# A nanobody against ribosomal protein bL27

Let's begin with a tyrosine. It sits in a loop of our target, the bacterial large ribosomal subunit protein bL27, and side chains from several parts of our starting nanobody gather around it. All the structures and binding effects you will meet are computed, so they may be mistaken.

Here is the target: MAHVKAGGSRASQHSQRAGKRLGVKIYGGEKVKNGMIIVRQRGAQFHAGIGTEVGKDFTLYSTADGIVNFKVKKGTQIIEVLPAVSNS

And here is the starting binder, numbered sequentially rather than by an antibody scheme: QVQLQESGGGLVQAGGSLRLSCAASGRTSGIYDMGWFRQAPGKEREFVAAVFLSTGRTYNADSVKGRFTISRDNAKNTVSLQMNSLKPEDTAVYYCAAIEVDESLNLLRLYWGQGTQVTVSS

Modelled complex:
């Protein structure tokens, strides 16, 4: 079996990049403004819902002002931003 | 290769309290966050609470703020959810969740427990 490898540079990459570390940055119940990053991910572990979008690098960010809501539909994690309830 | 085991569910009257626990086992070194979701009959699974394991910062869904408290024990890779002032609408299957950052693949992974039933009678 022939192996052509680019080397192990991914394993030796700096262990942390300030502001770009993968993970959830804002959880449910938190307020968020348009443009704020909610999840940094490389794949689509979390999917966009109402008031959110996923960029080309898979970063999930808010497109609205509101409250973050996490839900799961048929095994798919969806993040939405809903307006704070002001209707009385 | 992460397993999550919940415990502590059961039947309780409205106004009562329960404490849920979740232990992580297997390859736990990459787990960044742990938390709880719940799913009531006929509804989608929703976020309840989470804690960052590195900092201890906690988050709670608006519907449980002031009533539920998540806490961690990093030495045992466990989190607990103290549920006070329980209401019938808190009745659900509660699932433990963990987020792993897999450095070798540069990906997030989400793990789920099997769930534990919490029933709040009126």

That tyrosine is the target's Tyr27. Nearby, the binder's CDR3 covers the target's Leu22, Arg42 and Phe46, while its framework meets the strand from Phe70 to Lys73. Every change is in the binder, and we compare each variant with the parent sequence, the best design up to that point.

## Leu110Ser

Our first change, Leu110Ser in CDR3, has a strongly negative predicted effect. Leucine rests against the target's Gln45 and Gln77; with serine, the binder cannot be placed reliably. A small polar group probably covers this surface poorly.

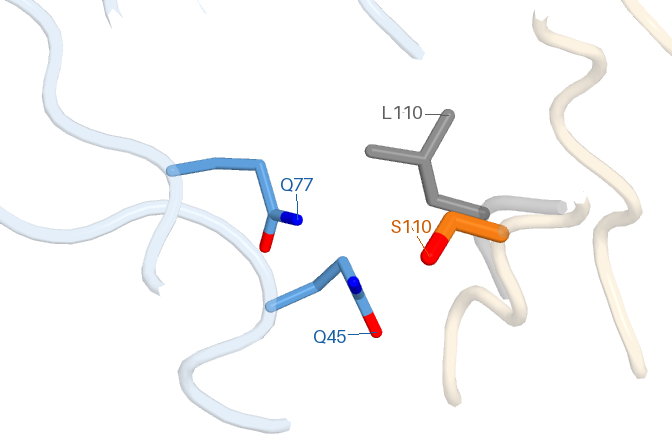
Leu110Ser, laid onto the parent's pose near Gln45 and Gln77, with the old side chain gray, the new one orange and target residues blue. Throughout, dashed lines are the polar contacts of just the one model drawn; the discussion ignores those that don't recur across predictions.

## Tyr32His/Leu110Val

With Tyr32His/Leu110Val, the modelled interface improves. In CDR1, tyrosine only grazes the target's Arg21 and Leu22, and histidine makes no consistent contact. At 110, valine trades the two glutamines for the target's Phe46, a plausible hydrophobic match, while the binder's Phe37 loses the target's Val72. We cannot divide the credit, and both changes enter the parent sequence.

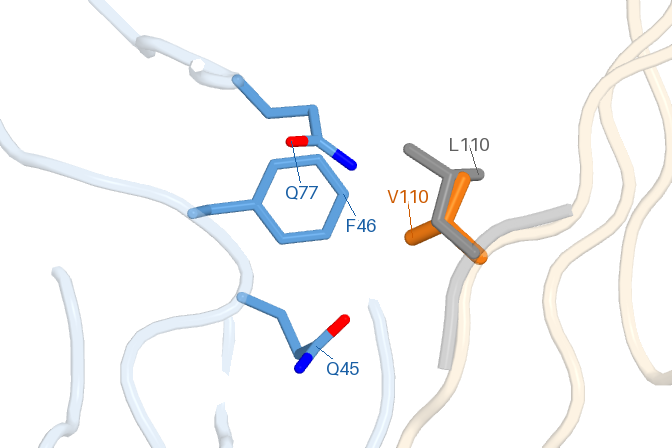
Leu110Val beside the target's Gln45, Phe46 and Gln77.

## Phe52Leu/Leu108Lys

Next, Phe52Leu/Leu108Lys is predicted to be very harmful. In the parent, CDR2's Phe52 leans on the target's Tyr27, and CDR3's Leu108 nestles against its Gly23, Gln45 and Phe46. The variant has no dependable pose. Losing a ring or charging a hydrophobic contact could each be responsible.

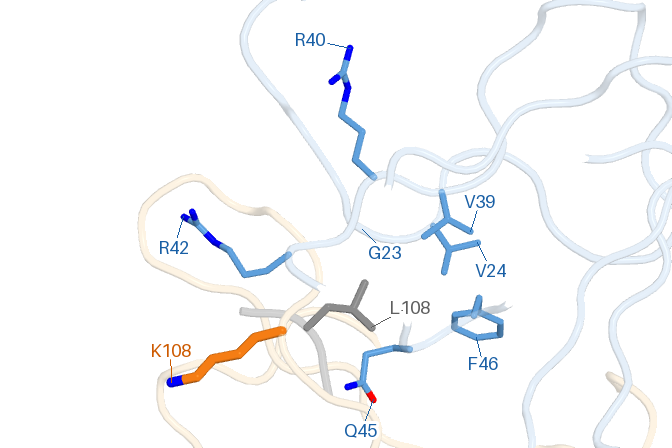
Leu108Lys among target residues including Gly23, Arg42, Gln45 and Phe46.

## Ala50Gly

Now take Ala50Gly in CDR2: the modelled interface deteriorates sharply. Alanine touches the target's Tyr27, and without its methyl group no convincing complex emerges. Glycine may leave a gap beside the ring, or loosen the binder's backbone.

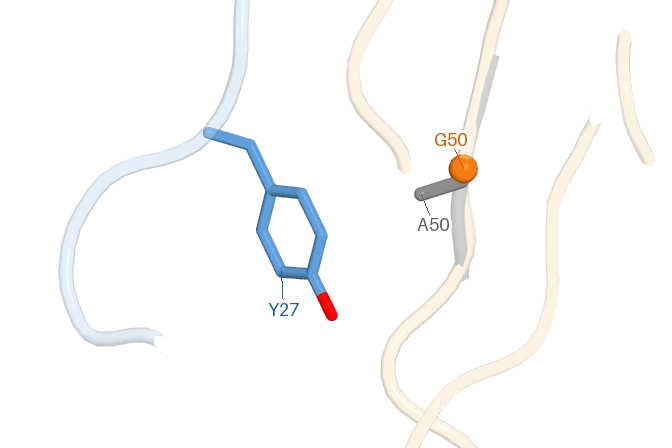
Ala50Gly next to the target's Tyr27.

## Tyr59Gly/Leu107Arg

Tyr59Gly/Leu107Arg is predicted to be harmless, though no advance, so we keep the parent sequence. CDR2's Tyr59 lies against the target's Tyr27 and Glu30, whereas glycine merely brushes Tyr27 and Gly28. CDR3's residue 107 skims the target's Leu22 either way.

Why no penalty for losing a ring? Perhaps new contacts compensate: the binder's Arg57 and Asn60 hydrogen-bond to the target backbone at Lys25 and Gly28, respectively, and its Lys65 settles against Gly29.

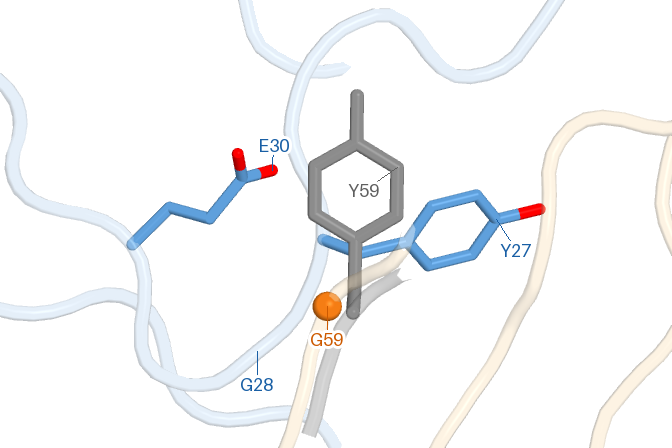
Tyr59Gly with the target's Tyr27, Gly28 and Glu30.

## Asp33Glu/Glu103Asp

For Asp33Glu/Glu103Asp, the predicted effect is heavily negative. CDR1's Asp33 touches and hydrogen-bonds to the target's Tyr27, and CDR3's Glu103 forms a salt bridge with its Arg21. After the swap, the binder's position is uncertain. Both charges survive, so side-chain reach probably matters at one site or both.

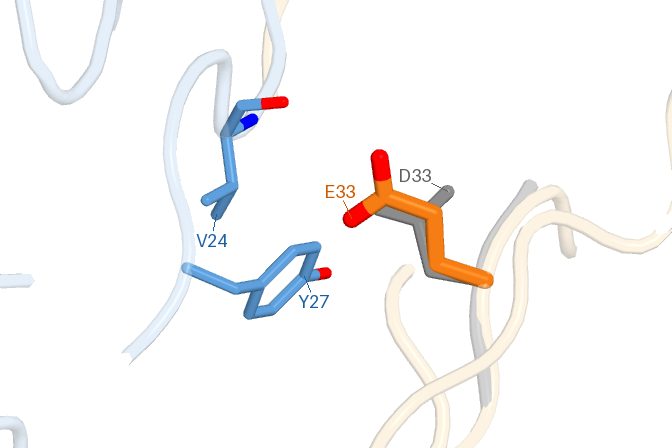
Asp33Glu, overlaid on the parent's pose near the target's Val24 and Tyr27.

## Phe52Gly/Asn106Thr

The variant Phe52Gly/Asn106Thr is predicted to be harmful. Glycine gives up Phe52's contact with the target's Tyr27, although the binder's Ile99 now reaches that ring. In CDR3, threonine meets the target's Arg42 just as asparagine does. The missing phenyl ring is the more visible loss, but either change could contribute.

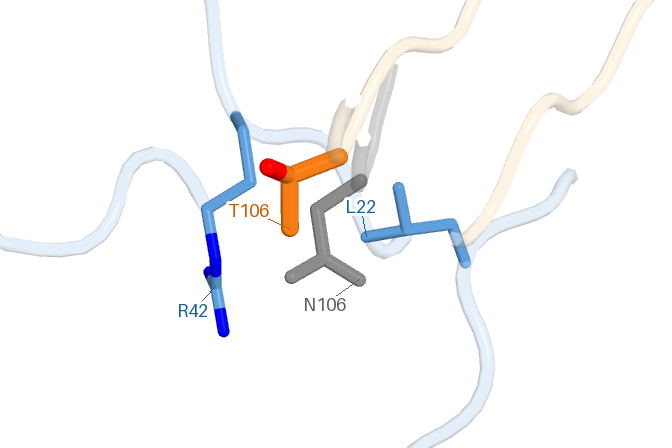
Asn106Thr near the target's Leu22 and Arg42.

## Asp33Gly/Asn106Gly

Put in two glycines, Asp33Gly/Asn106Gly, and the modelled interface deteriorates badly. The side chains that meet the target's Tyr27 and Arg42 are gone, and no trustworthy pose remains. Lost contacts and floppier loops are both reasonable suspects.

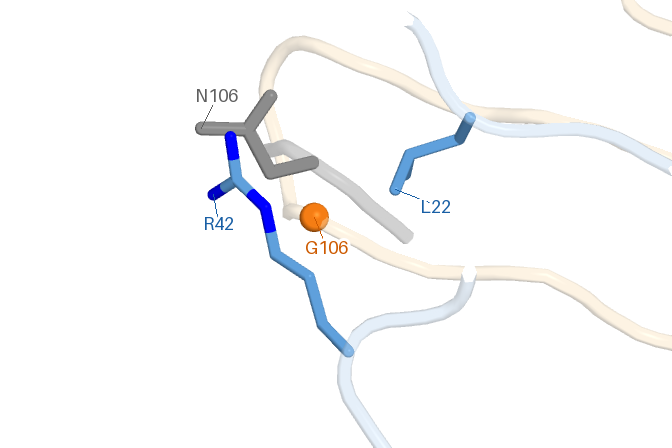
Asn106Gly beside the target's Leu22 and Arg42.

## Tyr59Lys

Tyr59Lys has a large negative predicted effect. Lysine makes a salt bridge with the target's Glu30 but abandons Tyr27. The binder's Asp33 also stops nestling against Tyr27, its Glu44 leaves Lys73, and its Arg45 loses a backbone hydrogen bond to Val72. The binder's Leu108 and Trp112 do pick up Leu22 and Gln77, but the gains apparently cannot repay the disruption.

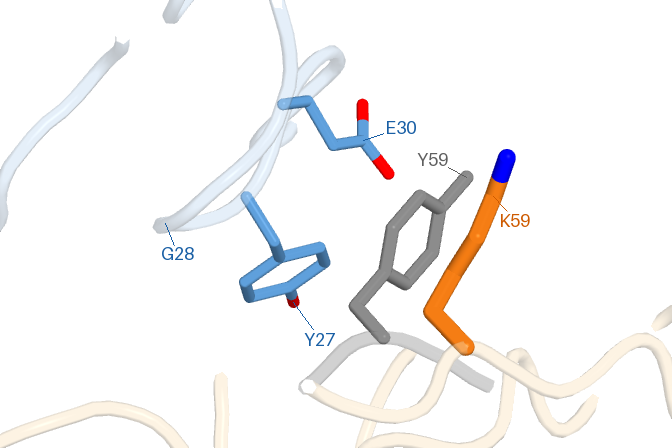
Tyr59Lys with the target's Tyr27, Gly28 and Glu30.

## Phe52Tyr/Leu108Glu

What about Phe52Tyr/Leu108Glu? It is predicted to be severely harmful, with no credible placement of the binder. Position 52, which faces the target's Tyr27, gains a hydroxyl, and position 108, which faces Phe46, gains a carboxylate. Burying that charge is likely costly, though we cannot exclude the hydroxyl.

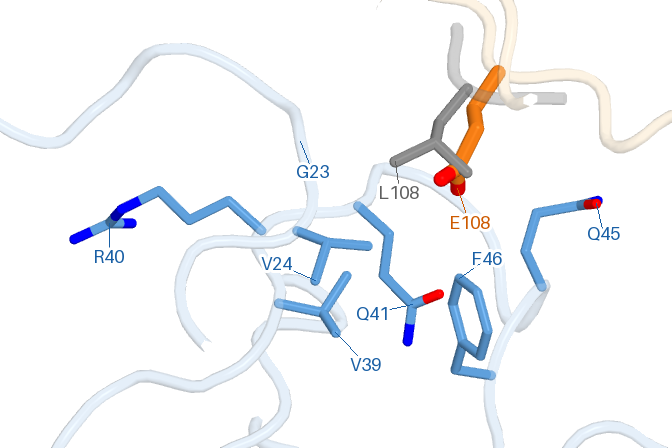
Leu108Glu, superimposed on the parent's pose near the target's Gly23, Gln45 and Phe46.

## Val110Pro

With Val110Pro, the modelled interface deteriorates greatly. Valine sits against the target's Phe46; the proline variant finds no reliable fit. Proline restricts the backbone and lacks an amide hydrogen, so it may distort CDR3.

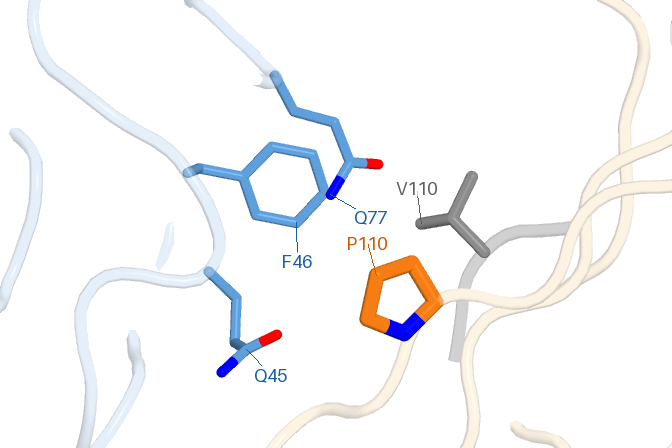
Val110Pro near the target's Gln45, Phe46 and Gln77.

## Ser29Glu/Val110Phe

The predicted effect of Ser29Glu/Val110Phe is strongly negative. CDR1's residue 29 has no lasting target contact before or after. Phenylalanine keeps valine's contact with the target's Phe46 and adds Gln77, so the contacts don't explain the decline. The ring may be too bulky, or the glutamate may act indirectly.

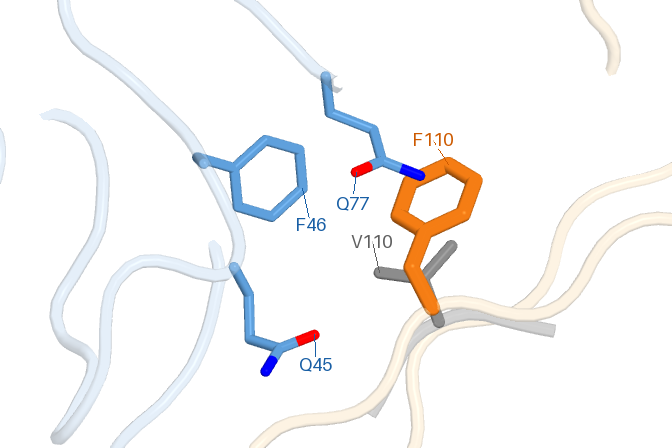
Val110Phe beside the target's Gln45, Phe46 and Gln77.

## Tyr59Phe

Tyr59Phe is predicted to be helpful, and it joins the parent sequence. The ring still lies against the target's Tyr27 and Glu30, so the contacts offer no clear reason. Possibly the hydroxyl was shielded from water without a good partner.

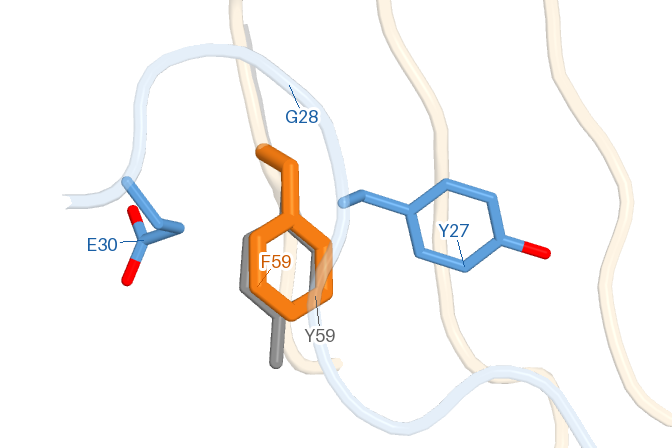
Tyr59Phe with the target's Tyr27, Gly28 and Glu30.

## Phe59Leu

Try Phe59Leu, and the modelled interface deteriorates markedly. Leucine still reaches the target's Tyr27 and Glu30, and the binder's Ile99 gains Val24. But the framework's Phe47 loses its packing against the target's Phe70, and Lys65 loses its hydrogen bond to the backbone of Gly29. A branched side chain may seat the binder differently from a flat ring.

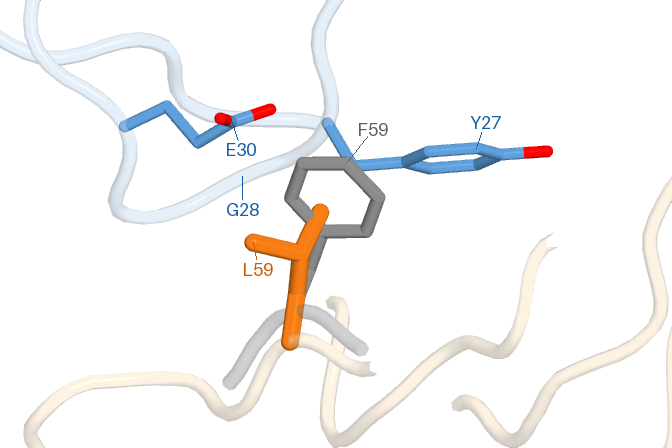
Phe59Leu with the target's Tyr27, Gly28 and Glu30.

## Asn106Ser/Leu107Trp

For the CDR3 pair Asn106Ser/Leu107Trp, the predicted effect is negative. Serine retains asparagine's contact with the target's Arg42, and tryptophan, like leucine, only grazes Leu22. The added bulk finds no new partner, and the contacts leave the decline unexplained.

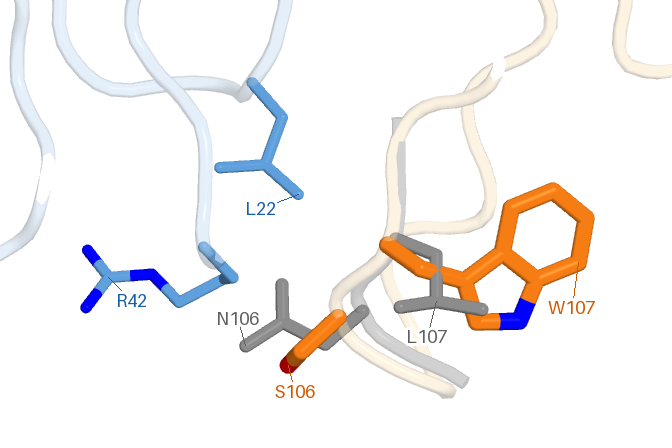
Asn106Ser/Leu107Trp near the target's Leu22 and Arg42.

## Phe59Leu/Leu108Gln

Phe59Leu/Leu108Gln is predicted to be very harmful, and its pose is unresolved. It removes the ring beside the target's Tyr27 and Glu30 and makes the side chain facing Gly23, Gln45 and Phe46 polar. Since Phe59Leu fares badly alone, we cannot judge glutamine separately.

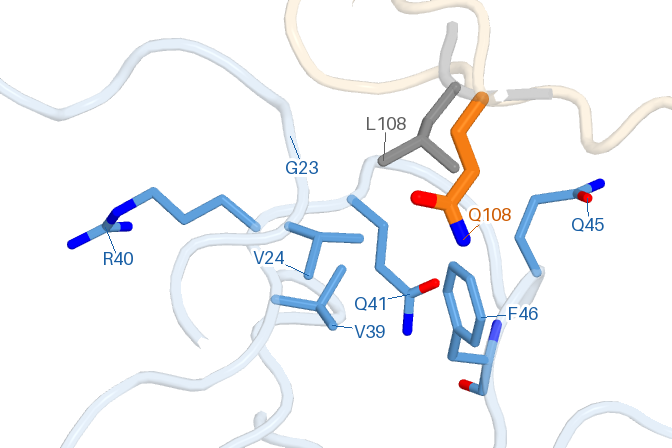
Leu108Gln, laid onto the parent's pose near the target's Gly23, Gln45 and Phe46.

## The resulting design

Our best design carries Tyr32His/Tyr59Phe/Leu110Val. Its modelled interface is far better than the starting one, though confidence in it is only moderate.

Here is its sequence: QVQLQESGGGLVQAGGSLRLSCAASGRTSGIHDMGWFRQAPGKEREFVAAVFLSTGRTFNADSVKGRFTISRDNAKNTVSLQMNSLKPEDTAVYYCAAIEVDESLNLLRVYWGQGTQVTVSS

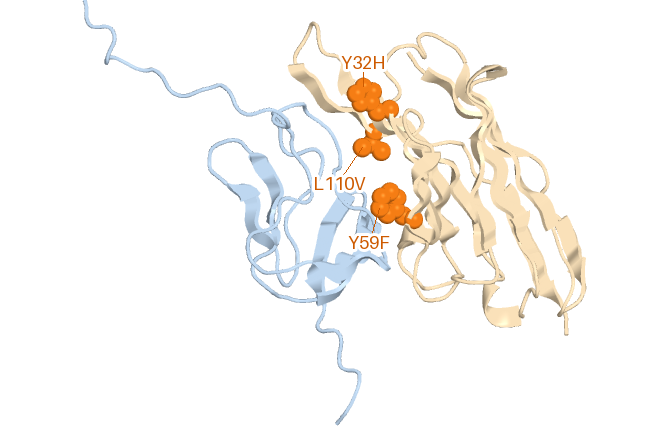
The final complex, with the target pale blue, the binder pale orange and side chains that differ from the start as orange spheres.

## What this target wants

First, the predictions favor a close fit around the target's Tyr27: a short hydrogen-bonding aspartate at binder position 33, alanine at 50, and aromatic rings at 47, 52 and 59. The single changes support Ala50 and Phe59 most directly. Avoid glycine at 50 and lysine or leucine at 59, although glycine at 59 is tolerated alongside Arg107.

Second, they favor aliphatic side chains against the target's Phe46: Ile99, Leu108 and Val110. Avoid serine or proline at 110. Phenylalanine there, and polar or charged residues at 108, also look unfavorable, though we see them only in paired changes. The same caveat applies to keeping the binder's Asn106 against the target's Arg42.

Finally, the favored design retains contacts we never change directly: the binder's Arg45 and Phe47 pair backbones with the target's Val72 and Phe70, and its Glu44 and Arg57 form salt bridges with Lys71 and Glu30. The predictions favor preserving that arrangement and refining the fit within it over adding charge or bulk.